Q: What are the sequences?

A: The target is a bacterial carrier domain-containing protein: MIRRFVESHMVALEDHPGLGDQDNFFERGFVDSLFATQLIAFLESRLGIVVTDEDLDVANFCSIARVAEFVGRKKSV

The starting antibody Fv is: VH: QVQLKESGPGLVAPSQSLSITCTVSGLKTKDAIINWVRQPPGKGLEWLGMIWFFENKYYNSTLKSRLSISKDNSKSQIFLKMNSLQTIDDARYYCVRVTFAGNVMDYWGQGTLVTVSA VL: QAVVTQESALTTSPGETVTLTCRSSTGVINPDNAVNWVQEKPDHLFTGLIGAFGNKDPGVPARFSGSLIGDKAALTITGAQTEDEAIYFCALYHNNVWVFGGGTKLTVL

Computed backbone of the complex, before any changes:
């Protein structure tokens, strides 16, 4: 689910090797900075997660693995 | 409380370079998207460029050849450099934070006035 | 390159609902074009009102709302107040580029 969402928002990069789970998709330029807003809205609407101001650390949202870890933490409480 | 403050030279001679520093307090610049915007006297706003949380940089295409944006997260400072100034570059220069959740231009500096004169 | 067009001036009265619009020369404004609304008051006091998808900072009065209407972005002030007299800019974001509109001077008489 997370991978498909990220992939649907990727910019067209002819030479990128594809999206790995550990790839920092902001740093690599795979998505634009609006994507952070879109991703958080997706997590809230589709997964029912509440994203608080304390959660707003870019490290939580910068790769598929990081997002999955964040979702796991939010759902376990 | 979050504050952004621009510090610049005031007067710049024609053809010289402009350097402005944005000093940020109350937030971590590593998680911030900082934009540079200018307003010529009596005119509207013009976006100059931005620097992301991972130092990706994007510029106004008409000005790109003259602009350089950088930052030092350890000092909470963002820097704008502009080369080859002319009188058309007279403006108040602002640094602006854009939230990464919501994409709101929420915090503006007070701006620093730059005048290009001989 | 996009040109963003706004009304140059609008006049309203206290208590009235007023809508400011923002149009792009490149066509329809949609969610991929995050639209911001920014207020300028004297002396160079800038305040962000509306961000992408209608997001607002907590301090922004409830009377301000952002929307997409047809091919335009809109800022609606429901029940305008005299302190809302200001210049309002829209800014269009797409693919890591911002473009500002020329600004609308709102007069509240």
């Amino acid at each position: 689910m997370i991978r498909r969402f990220v992939e649907s928002h990727m910019v067209a990069l002819e030479d990128h090797p594809g999206l790995g789970d550990q790839d920092n998709f902001f740093e690599r330029g795979f998505v634009d900075s609006l994507f952070a807003t879109q991703l958080i809205a997706f997590l809230e609407s589709r997964l029912g997660i509440v994203v608080t101001d304390e959660d707003l650390d870019v490290a939580n949202f910068c790769s598929i693995a990081r997002v999955a870890e964040f979702v796991g933490r939010k759902k376990s409480v | 409380q979050v504050q952004l403050k621009e510090s610049g030279p005031g007067l710049v001679a024609p053809s010289q370079s402009l350097s402005i520093t944005c000093t940020v307090s109350g937030l971590k610049t590593k998680d911030a998207i900082i934009n540079w915007v200018r307003q010529p006297p009596g005119k509207g706003l013009e976006w100059l460029g931005m620097i992301w949380f991972f130092e990706n940089k994007y510029y106004n295409s008409t000005l790109k050849s003259r602009l350089s944006i950088s930052k030092d997260n350890s000092k909470s400072q963002i820097f704008l450099k502009m080369n080859s100034l002319q009188t058309i570059d007279d403006a108040r220069y602002y640094c602006v934070r854009v939230t990464f959740a919501g994409n709101v231009m929420d915090y503006w500096g007070q701006g620093t006035l730059v005048t290009v004169s001989a | 390159q996009a040109v963003v067009t706004q009304e140059s001036a609008l006049t309203t009265s206290p208590g009235e609902t007023v809508t400011l619009t923002c149009r792009s020369s490149t066509g329809v404004i949609n969610p991929d074009n995050a639209v911001n609304w920014v207020q300028e008051k004297p002396d160079h006091l800038f305040t962000g009102l509306i961000g992408a998808f209608g997001n607002k900072d907590p301090g922004v009065p409830a009377r301000f709302s952002g929307s997409l209407i047809g091919d335009k972005a809109a800022l609606t002030i429901t029940g305008a107040q005299t302190e809302d007299e200001a210049i309002y800019f829209c800014a269009l974001y797409h693919n890591n580029v911002w473009v500002f509109g020329g600004g609308t001077k709102l007069t509240v008489l």

Q: Where do they meet?

A: Numbering is sequential along each chain; binder residues carry VH or VL, and all others are the target's. VH CDR-H2 covers the patch around F26 and V58, CDR-H1 faces D57, and CDR-H3 and VL meet the helix from S33 to I40. All structures and outcomes here are computed, not measured.

Q: The first round makes the substitutions VH D31→N and VH W52→Q. Is predicted binding better, worse or the same?

A: Better. VH N31 keeps the hydrogen bond to V58's backbone while removing a negative charge beside D57, which probably eases repulsion. VH Q52 trades aromatic packing for a hydrogen bond to S33, and VH K30 loses its salt bridge to D57. The pair enters the baseline, with neither substitution isolated.

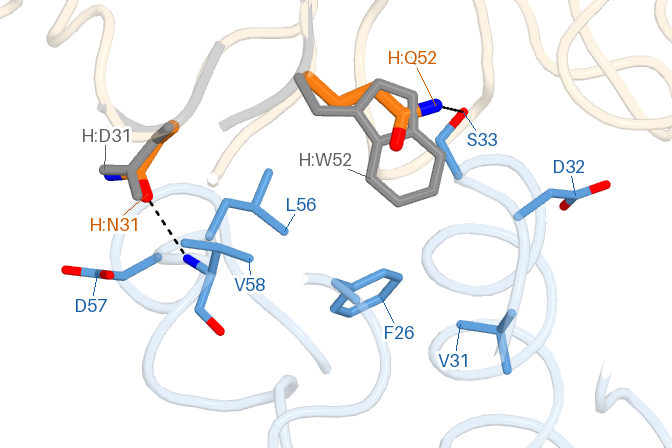
VH D31→N and VH W52→Q near D57, V58 and S33, with old side chains gray, new ones orange and target residues blue. Only one of the repeated predictions is pictured each time, with dashes for its possible hydrogen bonds; a bond that most other predictions lack is treated as absent in the text.

Q: Do VH N31→E and VH F54→I undermine the baseline's predicted binding?

A: Yes, severely. No reliable pose emerges. Glutamate brings negative charge back toward D57, and isoleucine replaces a ring touching N24, F26, E27, V58 and C62. Either could be responsible.

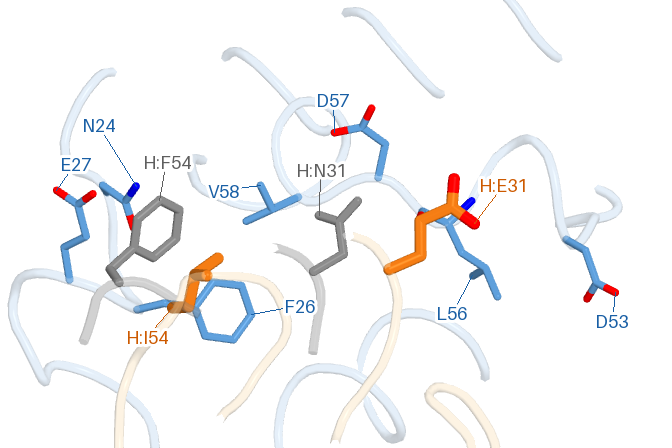
VH N31→E and VH F54→I, with F26, D57 and V58.

Q: Which is predicted to bind more tightly, the baseline or VH I33→V with VH F53→T?

A: The baseline. VH I33 only grazes S33, but VH F53 rests against F26 and V58. Threonine hardly reaches V58, and CDR-H3 loses contacts too, so reduced hydrophobic packing is a plausible cause.

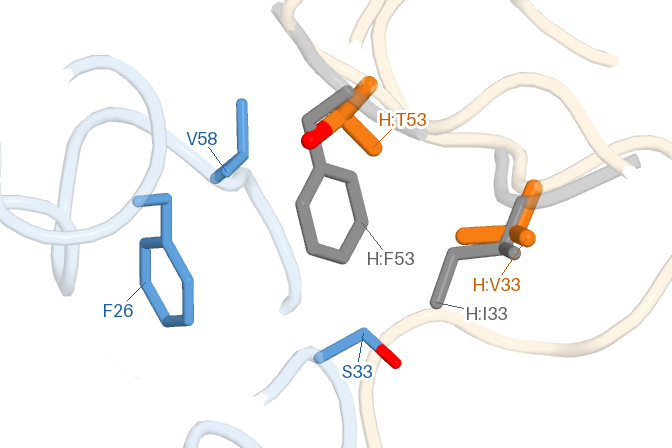
VH I33→V and VH F53→T, with F26, S33 and V58.

Q: How do VH G102→H and VL Y93→I fare?

A: Predicted binding is about the same, so the baseline stays. VH H102, like glycine, merely brushes T37. VL I93 gives up tyrosine's hydrogen bond to S33 and packing on L34; new contacts elsewhere, including VL D32 with Q38, may compensate.

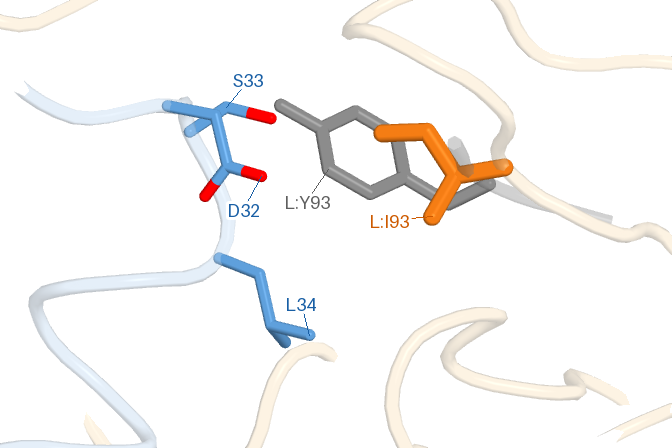
VL Y93→I beside D32, S33 and L34.

Q: Do VH N56→F and VL A52→S weaken the modelled interaction?

A: Yes, greatly. VH F56 lies against F26, but its side chain cannot replace asparagine's hydrogen bond to E27's backbone. VL S52 loses a faint L34 contact. The pose shifts and the bond to V58 breaks, suggesting that added packing cannot substitute for these polar anchors.

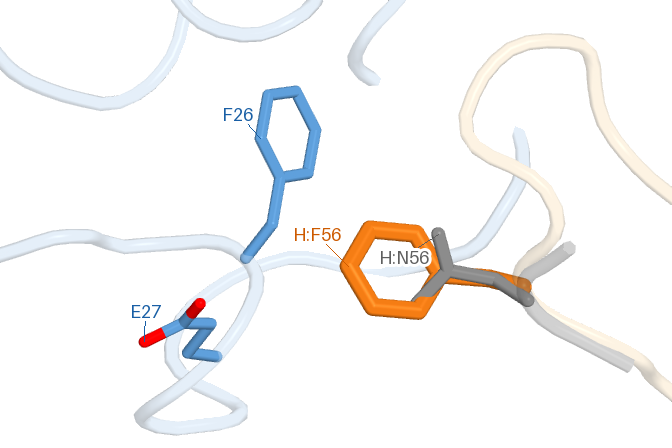
VH N56→F near F26 and E27, with the old binder overlaid on the new pose.

Q: Compare VH N31→K with the baseline. Which has the stronger predicted binding?

A: The baseline. Lysine forms a salt bridge with D57 but surrenders the hydrogen bond to V58's backbone, and bonds to S33 and T37 disappear elsewhere. A short, neutral hydrogen bonder seems to fit better than a long, complementary charge.

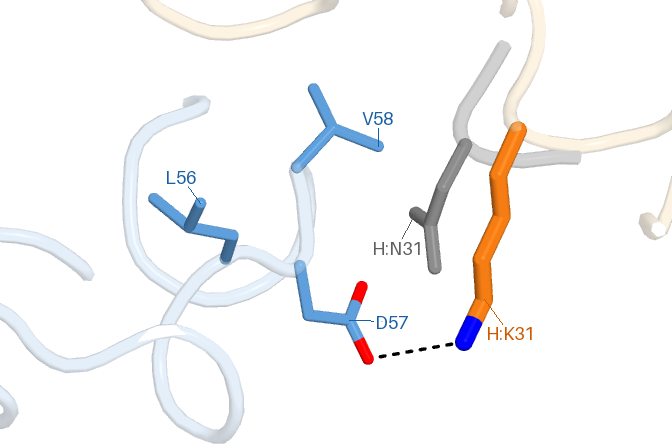
VH N31→K beside L56, D57 and V58.

Q: Is VH F54→T predicted to be better, worse or the same?

A: Much worse. The ring spans the patch from N24 to C62, whereas threonine reaches only F26. Neighboring hydrogen bonds to the E27 and V58 backbones also vanish, so the ring probably both buries surface and steadies the loops.

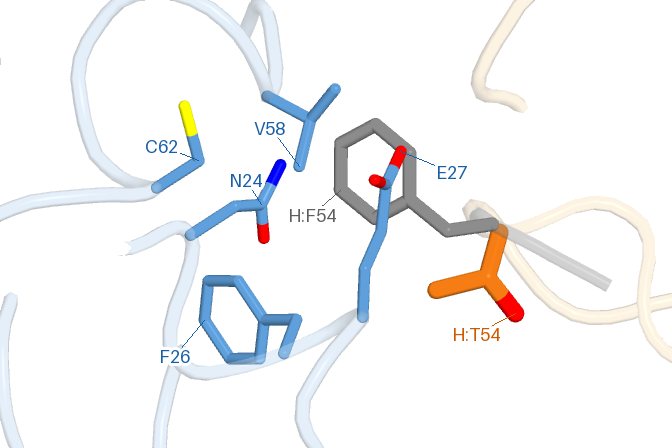
VH F54→T among N24, F26, E27, V58 and C62.

Q: Do VH F53→I and VH N56→Q erode predicted binding?

A: Yes, sharply. VH I53 contacts A36 instead of F26 and V58. VH Q56 keeps an amide but, one carbon longer, misses E27's backbone. Shape and reach seem to matter even when the chemistry is similar, though the two effects cannot be separated.

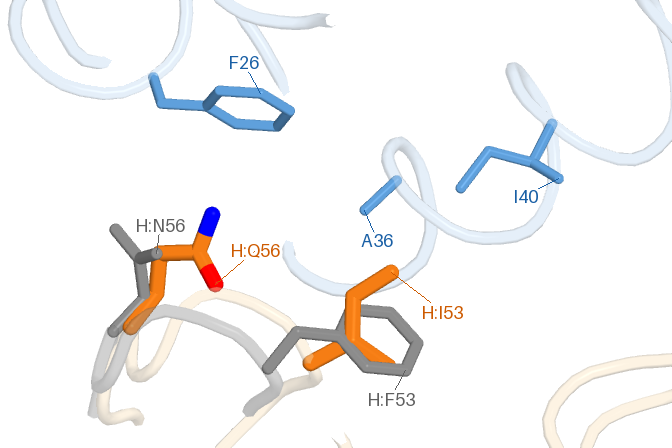
VH F53→I and VH N56→Q near F26 and A36, with the old binder overlaid on the new pose.

Q: Between VL F53→L and the baseline, which is expected to bind more tightly?

A: Neither; they look equivalent, and phenylalanine stays. This CDR-L2 ring lies against L34, T37 and Q38, while leucine only skims T37 and A41. That packing apparently contributes little.

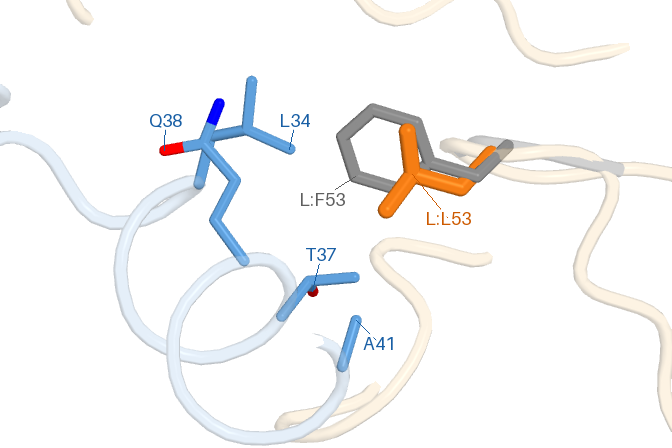
VL F53→L beside L34, T37, Q38 and A41.

Q: What is predicted for VH N56→D with VH N103→K?

A: A far worse result, with no dependable pose. Aspartate lacks the amide donor that likely bonds to E27's backbone, and adds negative charge near an acidic residue. Lysine puts a charge where asparagine meets hydrophobic L34. Both are plausible causes.

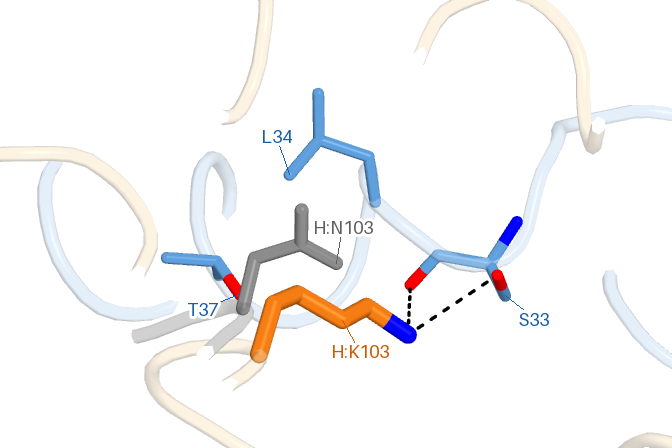
VH N103→K beside S33, L34 and T37.

Q: Does VH N103→F undermine the baseline's predicted binding?

A: No, it builds on it and is carried forward. Asparagine touches L34 and bonds to T37 through its backbone; phenylalanine instead spreads across S33, L34 and T37, probably burying more of the helix. The salt bridge from VH K30 to D57 returns, and VL D32 bonds to Q38.

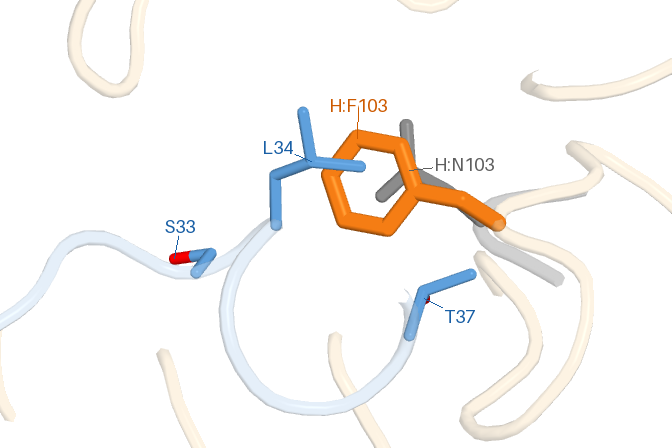
VH N103→F against S33, L34 and T37.

Q: Which does the prediction favor, VH F103→G or the new baseline?

A: The baseline. Without a side chain, this position scarcely meets L34 and T37. VL W98 picks up L34, but VL A34 loses it. This supports a role for broad side-chain packing here.

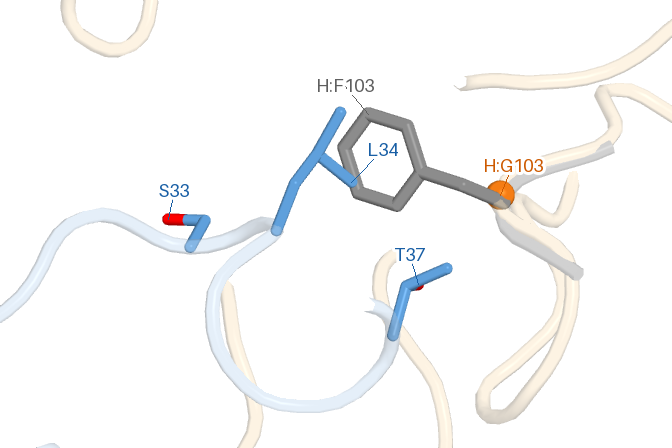
VH F103→G beside S33, L34 and T37.

Q: Where do VH A101→G and VL D32→Y leave predicted binding?

A: Worse off. Glycine removes the methyl group resting on L56 and may loosen CDR-H3. Tyrosine drops the hydrogen bond to Q38 and only brushes L34. Either loss could matter.

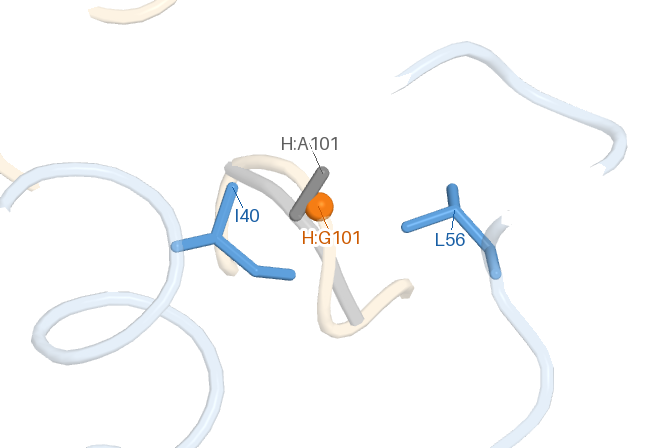
VH A101→G near I40 and L56.

Q: Do VL N95→G and VL N96→G compromise the modelled binding?

A: Yes, they weaken it. VL N95 is marginal, but VL N96 sits against D32 and hydrogen-bonds to both the side chain and backbone of S33. Glycine loses those bonds, and the pair may make CDR-L3 too flexible.

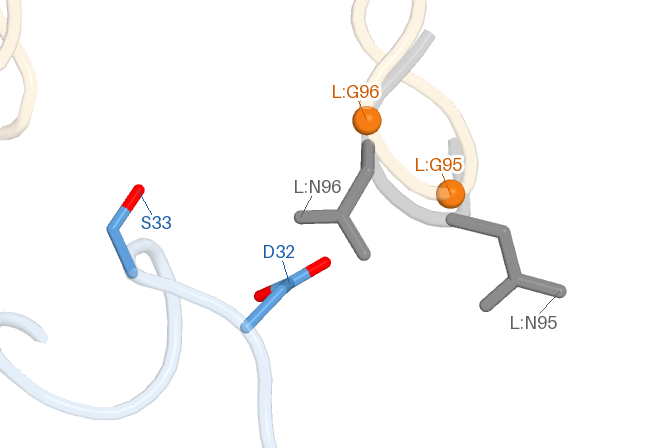
VL N95→G and VL N96→G near D32 and S33.

Q: Set VH Q52→I with VL D32→S against the baseline. Which is predicted to bind more tightly?

A: Neither, so the baseline stands. Isoleucine replaces a hydrogen bond to S33 with packing, and serine loses the bond to Q38. VH F100 gains a backbone-to-backbone bond with T37, perhaps compensating. Neither lost bond appears indispensable.

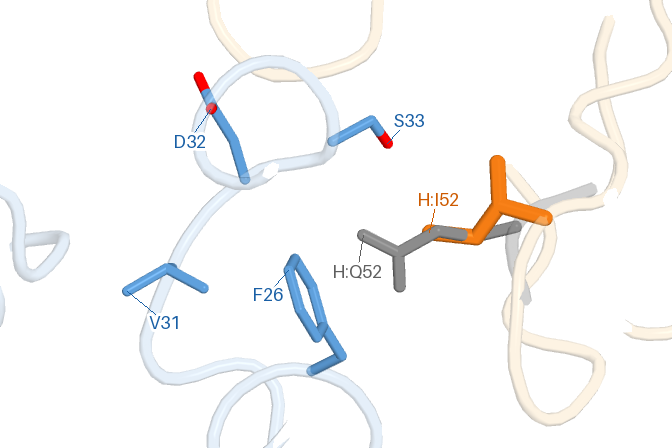
VH Q52→I near F26, V31, D32 and S33.

Q: Are VH M50→L and VL D32→N predicted to be better, worse or the same?

A: Better, and both join the baseline. VH L50 grazes S33 just as methionine does, and VL N32 keeps the bond to Q38. These contacts do not explain the gain. Removing a charge or improving internal packing might.

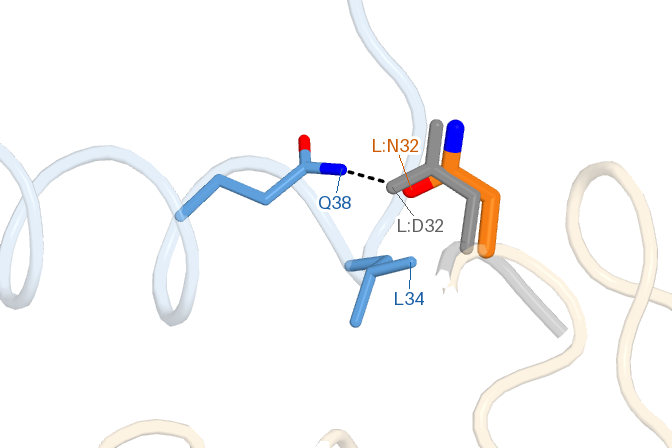
VL D32→N beside L34 and Q38.

Q: Do VL Y93→R and VL N95→H undermine predicted binding?

A: Yes, heavily. In this baseline, VL Y93 hydrogen-bonds to D32 and the S33 and L34 backbones. Arginine keeps L34 packing and forms a salt bridge with D32, but loses those backbone bonds. VL H95 makes no lasting contact, and VH K30 loses D57. Since isoleucine was tolerated in an earlier pairing, lost tyrosine bonds may not be the whole explanation.

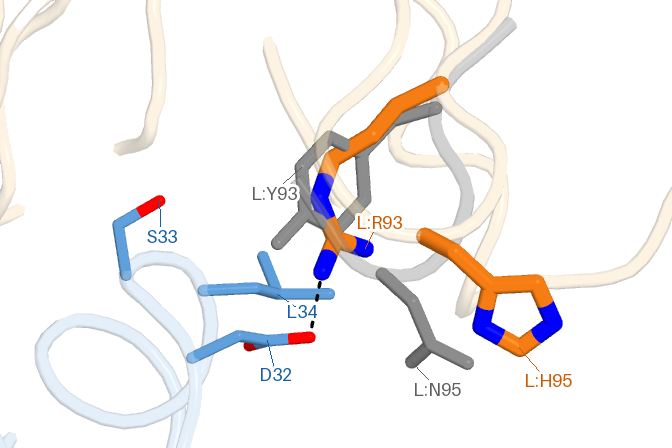
VL Y93→R and VL N95→H near D32, S33 and L34.

Q: Which design comes out best?

A: The one combining VH D31→N, VH M50→L, VH W52→Q, VH N103→F and VL D32→N. It has a confidently modelled interface and is predicted to bind far better than the start: VH: QVQLKESGPGLVAPSQSLSITCTVSGLKTKNAIINWVRQPPGKGLEWLGLIQFFENKYYNSTLKSRLSISKDNSKSQIFLKMNSLQTIDDARYYCVRVTFAGFVMDYWGQGTLVTVSA VL: QAVVTQESALTTSPGETVTLTCRSSTGVINPNNAVNWVQEKPDHLFTGLIGAFGNKDPGVPARFSGSLIGDKAALTITGAQTEDEAIYFCALYHNNVWVFGGGTKLTVL

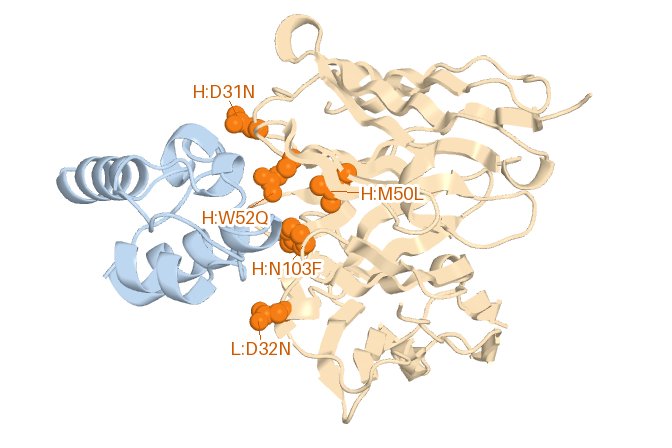
The final complex, with the target pale blue, the binder pale orange and side chains differing from the start as orange spheres.

Q: What does this target want from a binder?

A: The predictions favor aromatic rings at VH F53 and VH F54 over the F26 and V58 patch, and at VH F103 against S33, L34 and T37. The evidence is clearest for VH F54 and VH F103, each changed alone. VH F100 packs near A36, I40 and L56 but is never varied.

Around these rings, they favor short, neutral amides: VH N31 for V58's backbone, VH N56 for E27's, VL N96 for S33 and, less certainly, VL N32 for Q38. VH Q52 and VL F53 look more tolerant.

They disfavor shrinking those VH rings, replacing contacting side chains with glycine, placing acids near D57 or E27, and trading backbone hydrogen bonds for salt bridges.